# Mutating a nanobody against an ABM domain-containing protein

The target was an ABM domain-containing protein: MITVMNRIGVKPEFAAQFEESFRNRAGLVDGMPGFIRNEVLKPTKPGDPYIVLTYWQDEPSFRAWTESDEFKQGHARSGSLPHDAFTGRPVLEVHDVLLSSDN

The starting nanobody, numbered sequentially rather than by an antibody scheme: DVQLVESGGGLVQPGGSLRLSCAASGFTLNDYLTGWFRQAPGKEREFIGAIQWFGIFPYYAVSEKGRFTISRDNSKNTLYLQMNSLRPEDTAVYYCAADEDTKGDLFRPEDFAYWGQGTLVTVSS

Structure prediction before any mutation:
Amino acid sequence: MITVMNRIGVKPEFAAQFEESFRNRAGLVDGMPGFIRNEVLKPTKPGDPYIVLTYWQDEPSFRAWTESDEFKQGHARSGSLPHDAFTGRPVLEVHDVLLSSDN
Amino acid sequence: DVQLVESGGGLVQPGGSLRLSCAASGFTLNDYLTGWFRQAPGKEREFIGAIQWFGIFPYYAVSEKGRFTISRDNSKNTLYLQMNSLRPEDTAVYYCAADEDTKGDLFRPEDFAYWGQGTLVTVSS
Repeated sequence: MITVMNRIGVKPEFAAQFEESFRNRAGLVDGMPGFIRNEVLKPTKPGDPYIVLTYWQDEPSFRAWTESDEFKQGHARSGSLPHDAFTGRPVLEVHDVLLSSDN
Repeated sequence: DVQLVESGGGLVQPGGSLRLSCAASGFTLNDYLTGWFRQAPGKEREFIGAIQWFGIFPYYAVSEKGRFTISRDNSKNTLYLQMNSLRPEDTAVYYCAADEDTKGDLFRPEDFAYWGQGTLVTVSS
């Protein structure tokens, strides 16, 4: 199981527009083979980034989604933010889940 | 040896479309922040858009107003710029750029480490 974490710094004046863009994309990934979970995390402190966190069975499953029609539809150029809306480059990282603790 | 080579530029009429290509060698595009800039005569190099690692999270300059689309073909190690509804003010030399530091600063020309030689696009009747 892996996570794909995308940390995105958004200027406060663009926060509402950014959040709306994700609501418009909801559900496209849900049926993909190997998909486990998606979370869009809103920062609680000024200066912290938004995080788009997805869980996949393995990296090939994630890669297959990035090549899918569903991905292309969700990442089509619609309702764009200006590049000035961001405080820096998004930081995208992939991790293996080393340890998980559930109820 | 890192190289980026643009192609597909040329003369096109207003309202027309072009697709530019950027073939990469010496590195894998999928591991890089990659994007397009342009430079009109007498102007500074202008950001058009970029696409992040794995083709996730494309960025576009507001000035493009949804007319341009960036994509990658990882099997060909090639970045594309689809340009639609072209206007005379789109006349410029178009440059492909790449940077391996996906955690760096913004999308200014000085923030990208690798550049192609450019391809000329002329929009004229």

All structures and effects on binding were predicted by computer, not measured.

1. D105Q, in the binder's CDR3, lowered computed binding relative to the starting design. The aspartate had only grazed target R89, and the mutant could not be placed reliably. Losing a negative charge near that arginine may have mattered.

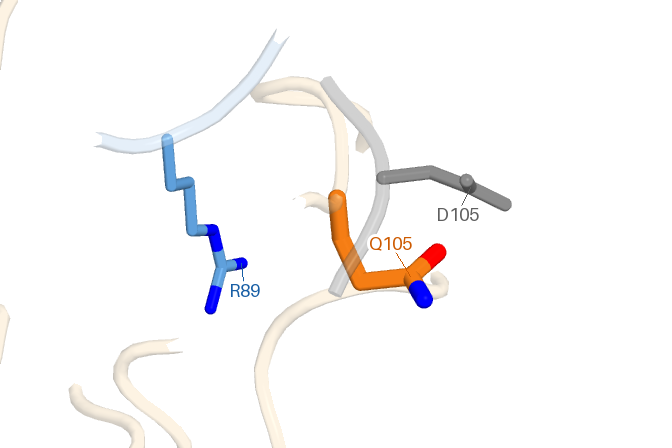
D105Q beside target R89, with the old side chain in gray, the new one in orange and the target in blue. Here and below, any dashes link polar atoms that lie close in one sampled model; a bond that most other predictions lack is treated as absent in the text.

2. The CDR3 pair L106I and D111L was predicted to destabilize the complex. Binder L106 had rested against target G88, while the backbone of D111 hydrogen-bonded to target R89. The mutant's position was uncertain, and neither mutation could be blamed separately.

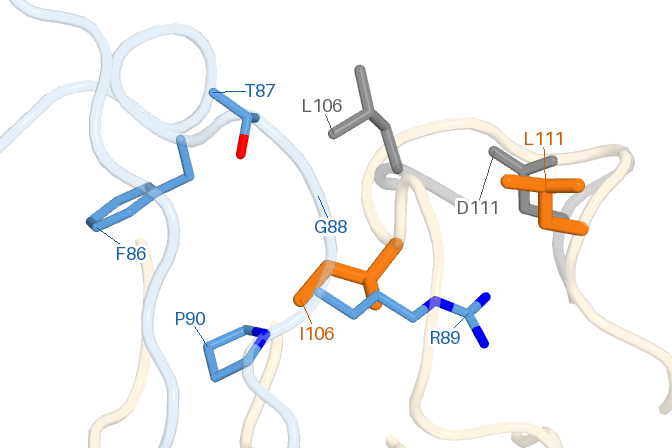
L106I and D111L, laid onto the earlier pose, with target residues F86 to P90.

3. With T102M and D105Y, also in CDR3, computed binding went down. Both original residues had only brushed target R89. Larger side chains may have fitted poorly, but no dependable structure showed this. The starting design remained the running best.

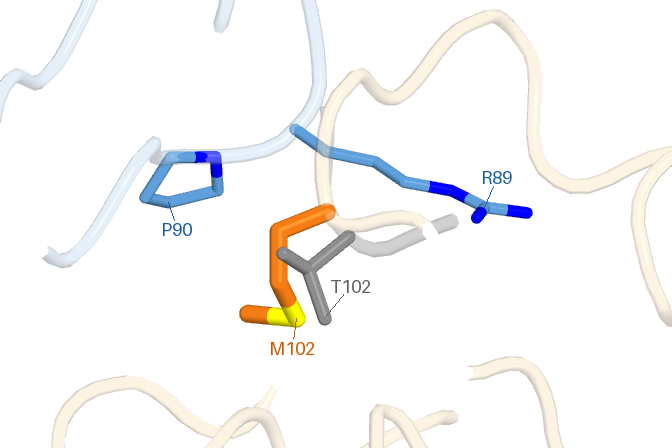
T102M near target R89 and P90.

4. W53R in CDR2 raised computed binding and became the running best. The tryptophan had lain against target strand residues L92 and V94. Arginine still touched L92 and added a hydrogen bond to its backbone, suggesting that a flexible donor suited this strand. Elsewhere, binder F54 reached target V94 and the Y60 backbone bonded to target H83, although L106 left target G88.

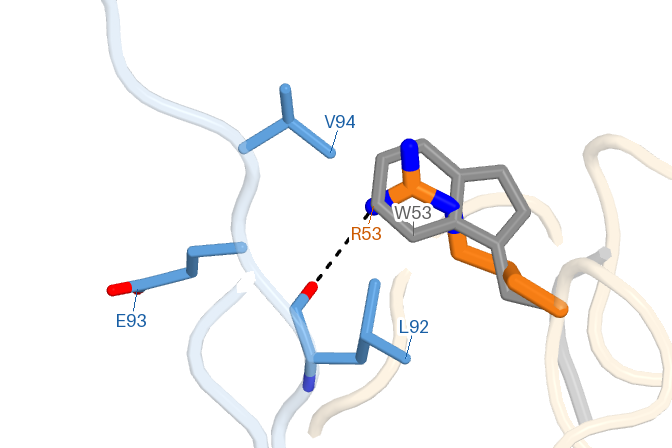
W53R with target L92, E93 and V94.

5. F54N, next along CDR2, was predicted to destabilize the complex greatly. The phenylalanine had nestled among target helix residues F62, R63 and T66 and strand residues L92 and V94. No reliable placement emerged for the mutant; a small polar amide probably could not replace so much nonpolar surface.

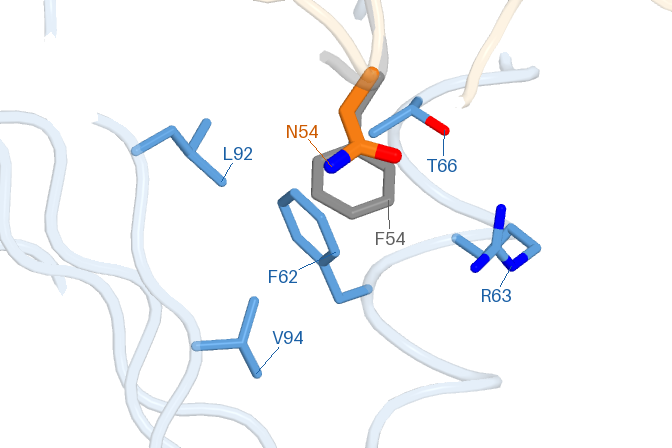
F54N among target F62, R63, T66, L92 and V94.

6. D111W in CDR3 left computed binding about the same and was not kept. The hydrogen bond to target R89 survived, as it came from the binder's backbone, which may explain why such a different side chain was tolerated. Binder F54 lost touch with target V94.

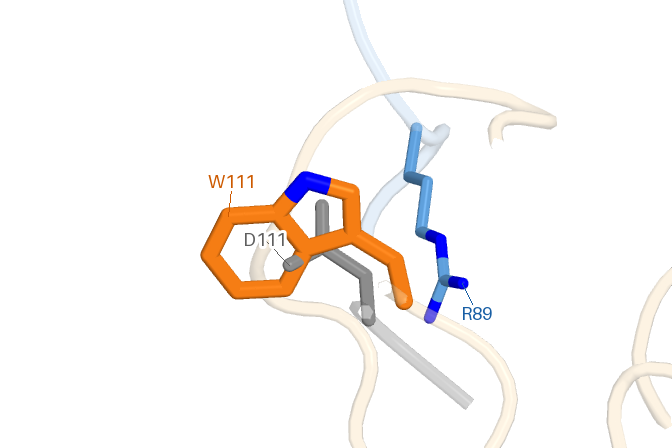
D111W beside target R89.

7. Computed binding fell with I56H in CDR2. Histidine touched the same target residues as isoleucine had, F62, F71 and L92, but its polar ring may have suited this greasy patch less well. Binder Y60 and K103 also lost backbone hydrogen bonds to target H83 and R89, respectively, and binder L106 parted from R89.

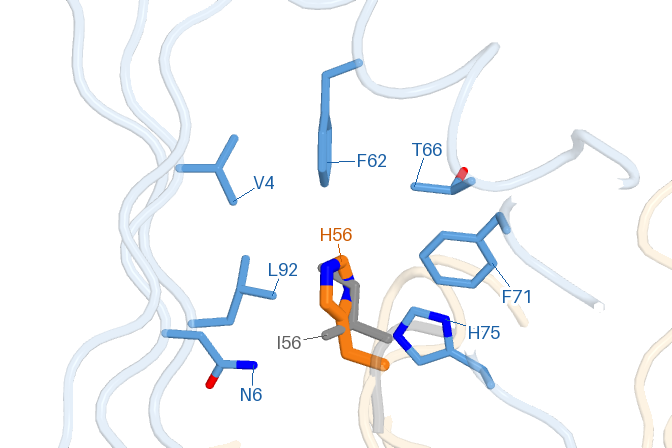
I56H with nearby target residues, including F62, F71 and L92.

8. L33F in CDR1 and L106Y in CDR3 were together predicted to stabilize the complex, and both joined W53R in the running best. F33 lay against target R89, as leucine had. At position 106, tyrosine traded packing against R89 for contact with target T87 and G88, plus a backbone hydrogen bond to R89. Binder Q52 gained a hydrogen bond to target N6 but lost one to P90, and binder D101 and K103 lost theirs to R89. Broader coverage of the target loop may have helped, though neither mutation was tested alone.

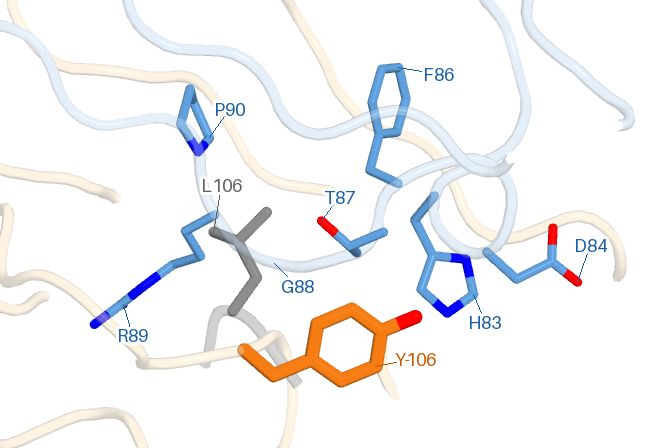
L106Y with target residues including T87, G88 and R89.

9. Combining R53L and I56Y in CDR2 made little difference to computed binding, and neither was retained. L53 gave up arginine's hydrogen bond and packing with target L92. Y56 reached target F62, F71, H75 and L92, whereas isoleucine in the running best touched only F71. A loss and a gain may have cancelled.

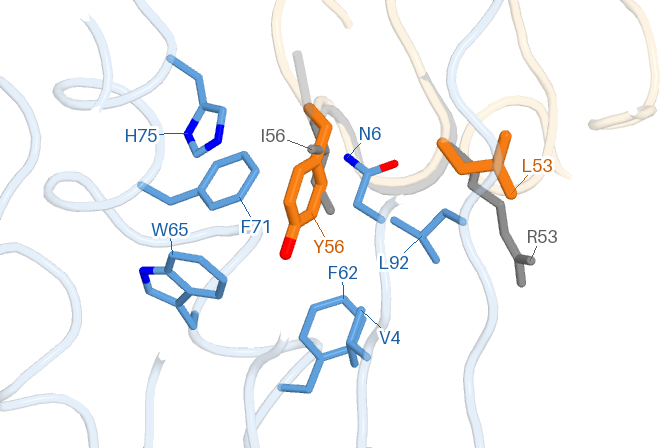
R53L and I56Y with target residues including F62, F71, H75 and L92.

10. D105P in CDR3 sent computed binding down. In the running best, the aspartate packed against target R89, formed a salt bridge with it and shared a backbone hydrogen bond. Proline kept only the backbone bond, and neighboring binder Y106 lost target T87 and G88. Both the missing charge and a stiffer loop could have contributed.

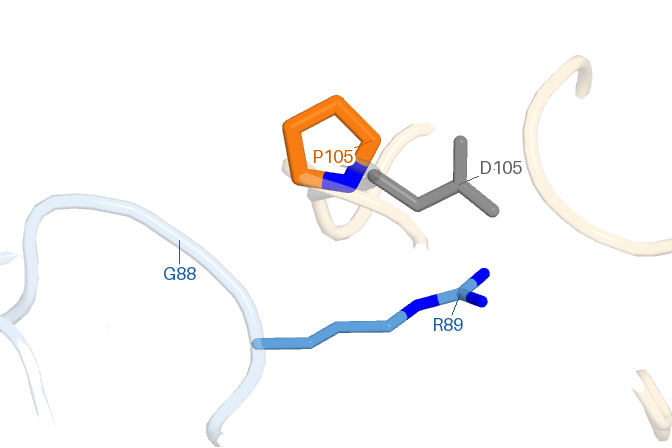
D105P beside target G88 and R89.

11. With R53A in CDR2 and D99N in CDR3, computed binding dropped sharply. Alanine scarcely reached target L92, to which arginine had been hydrogen-bonded. Neutral N99 lost the aspartate's salt bridge and packing with target R89, and a salt bridge between binder E64 and target R77 also vanished. The cost could not be divided between the two mutations.

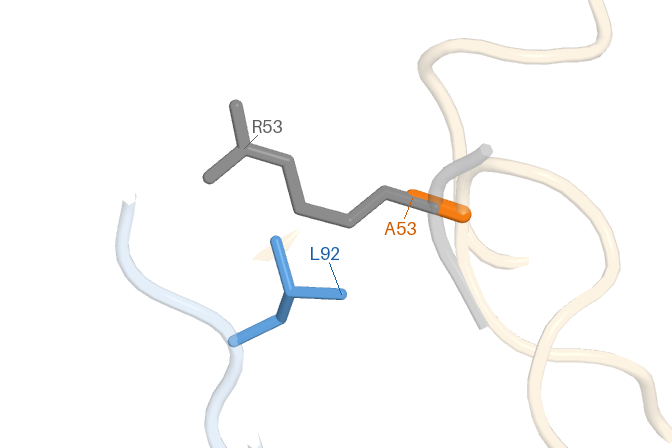
R53A beside target L92.

12. F33D in CDR1 with D105E in CDR3 was predicted to leave stability roughly unchanged, so the running best stood. D33 replaced ring packing against target R89 with a salt bridge, while E105 lost the aspartate's salt bridge and backbone bond to that arginine. One charge pair may have substituted for another.

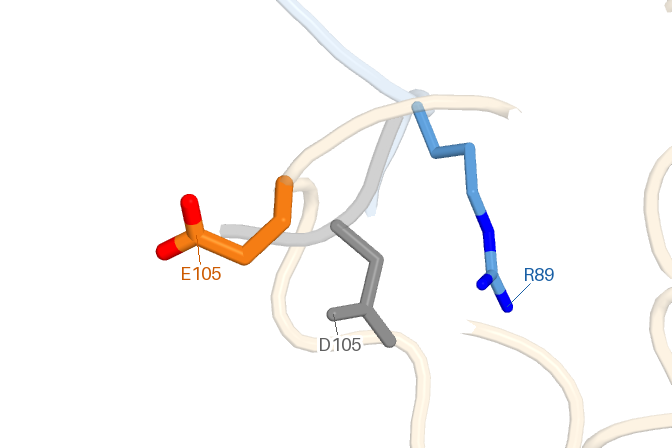
D105E beside target R89.

13. Y59V in CDR2 was predicted to stabilize the complex and was carried into the running best. Tyrosine had contacted target F86 and P90; valine contacted H83 and F86. Binder F33 and F57 now reached target P90, and Q52 regained its bond to that residue's backbone, although F57 left target F22. The smaller side chain may have let its neighbors settle closer.

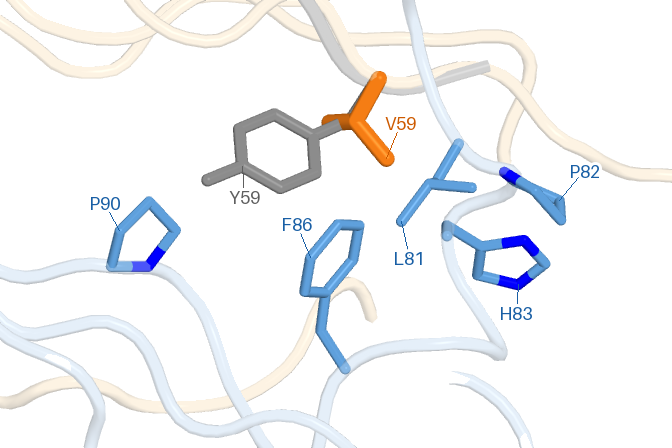
Y59V with target L81, P82, H83, F86 and P90.

14. F57N in CDR2 plus D105G in CDR3 reduced computed binding. N57 hydrogen-bonded to target N6 and still touched P90, but lost the ring's contacts with target I8 and F86. G105 lacked the aspartate's backbone bond to target R89. New polar contacts apparently did not repay these losses, though either mutation could have been responsible.

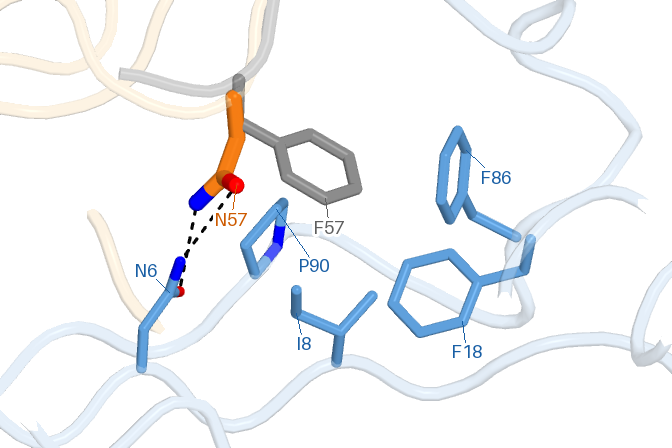
F57N among target N6, I8, F18, F86 and P90.

15. The CDR2 mutation V59Q was predicted to destabilize the complex. Glutamine touched target H83 and F86 just as valine had, and binder F57 even gained target F18, so the contacts did not explain the decline. A preference for a compact nonpolar residue would fit valine's advantage over both glutamine and tyrosine.

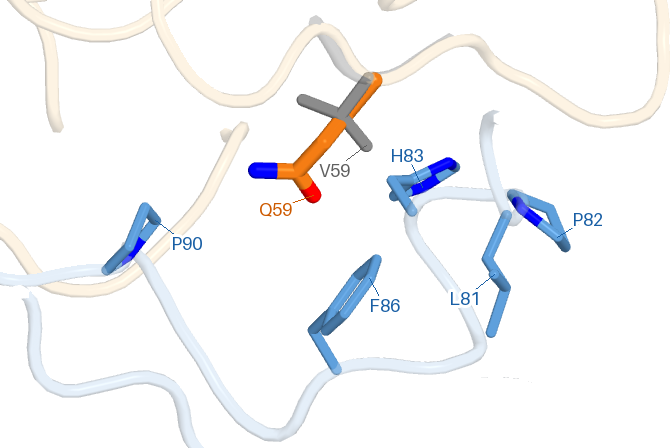
V59Q with target L81, P82, H83, F86 and P90.

16. Computed binding held about steady with F33L in CDR1 and E100D in CDR3, and the pair was set aside. The restored leucine kept target R89 but lost P90, while position 100 went from skimming R89 to having no consistent partner. This hinted that the ring at position 33 was dispensable.

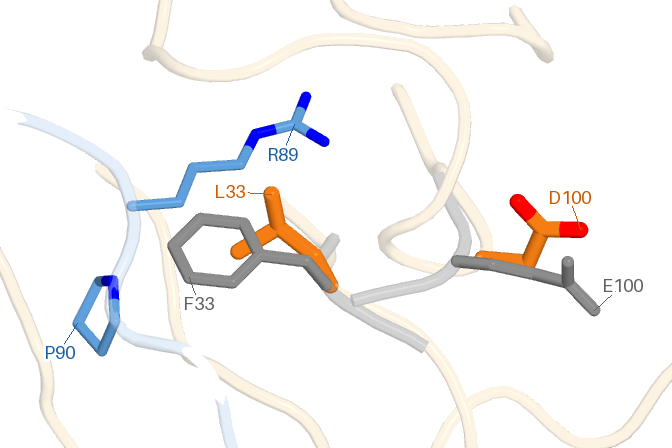
F33L and E100D near target R89 and P90.

17. G104Y in CDR3 was predicted neither to stabilize nor to destabilize the complex appreciably, and was not adopted. Glycine had made only glancing contact with target G88, R89 and V91, and tyrosine did likewise with target R7, R89 and V91. The added ring apparently found no pocket.

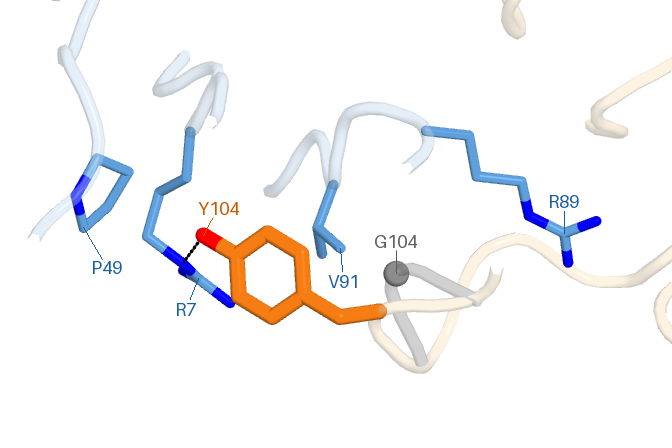
G104Y near target R7, P49, R89 and V91.

The best design overall was mutant 13, carrying L33F, W53R, Y59V and L106Y. Its computed binding was far above that of the start, and its interface was predicted with moderate confidence.

Its sequence: DVQLVESGGGLVQPGGSLRLSCAASGFTLNDYFTGWFRQAPGKEREFIGAIQRFGIFPVYAVSEKGRFTISRDNSKNTLYLQMNSLRPEDTAVYYCAADEDTKGDYFRPEDFAYWGQGTLVTVSS

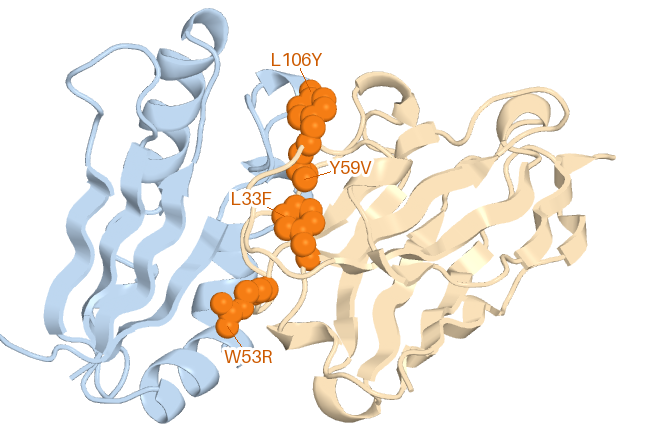
The final complex, with the target in pale blue, the binder in pale orange and side chains that differ from the start as orange spheres.

Against this target, the predictions favored a largely hydrophobic CDR2. That meant an aromatic F54 against target F62, R63, T66 and L92, a nonpolar I56 against target F62 and F71, and a compact V59 against target H83 and F86. Binder F57 covered target I8, F86 and P90, though it was only ever changed as part of a pair. At position 53, arginine bonded to the target L92 backbone was preferred to tryptophan.

The other focus was target R89 and its loop. Here the predictions favored keeping acidic binder residues nearby, D99 and D105, together with the F33 and Y106 combination for packing. Binder positions 104 and 111 accepted large rings without benefit. The changes to avoid, by these predictions, were asparagine at 54, histidine at 56, glutamine at 59, and glutamine or proline at 105. Paired mutations also cautioned against giving up the ring at 57, or shortening R53 while neutralizing D99.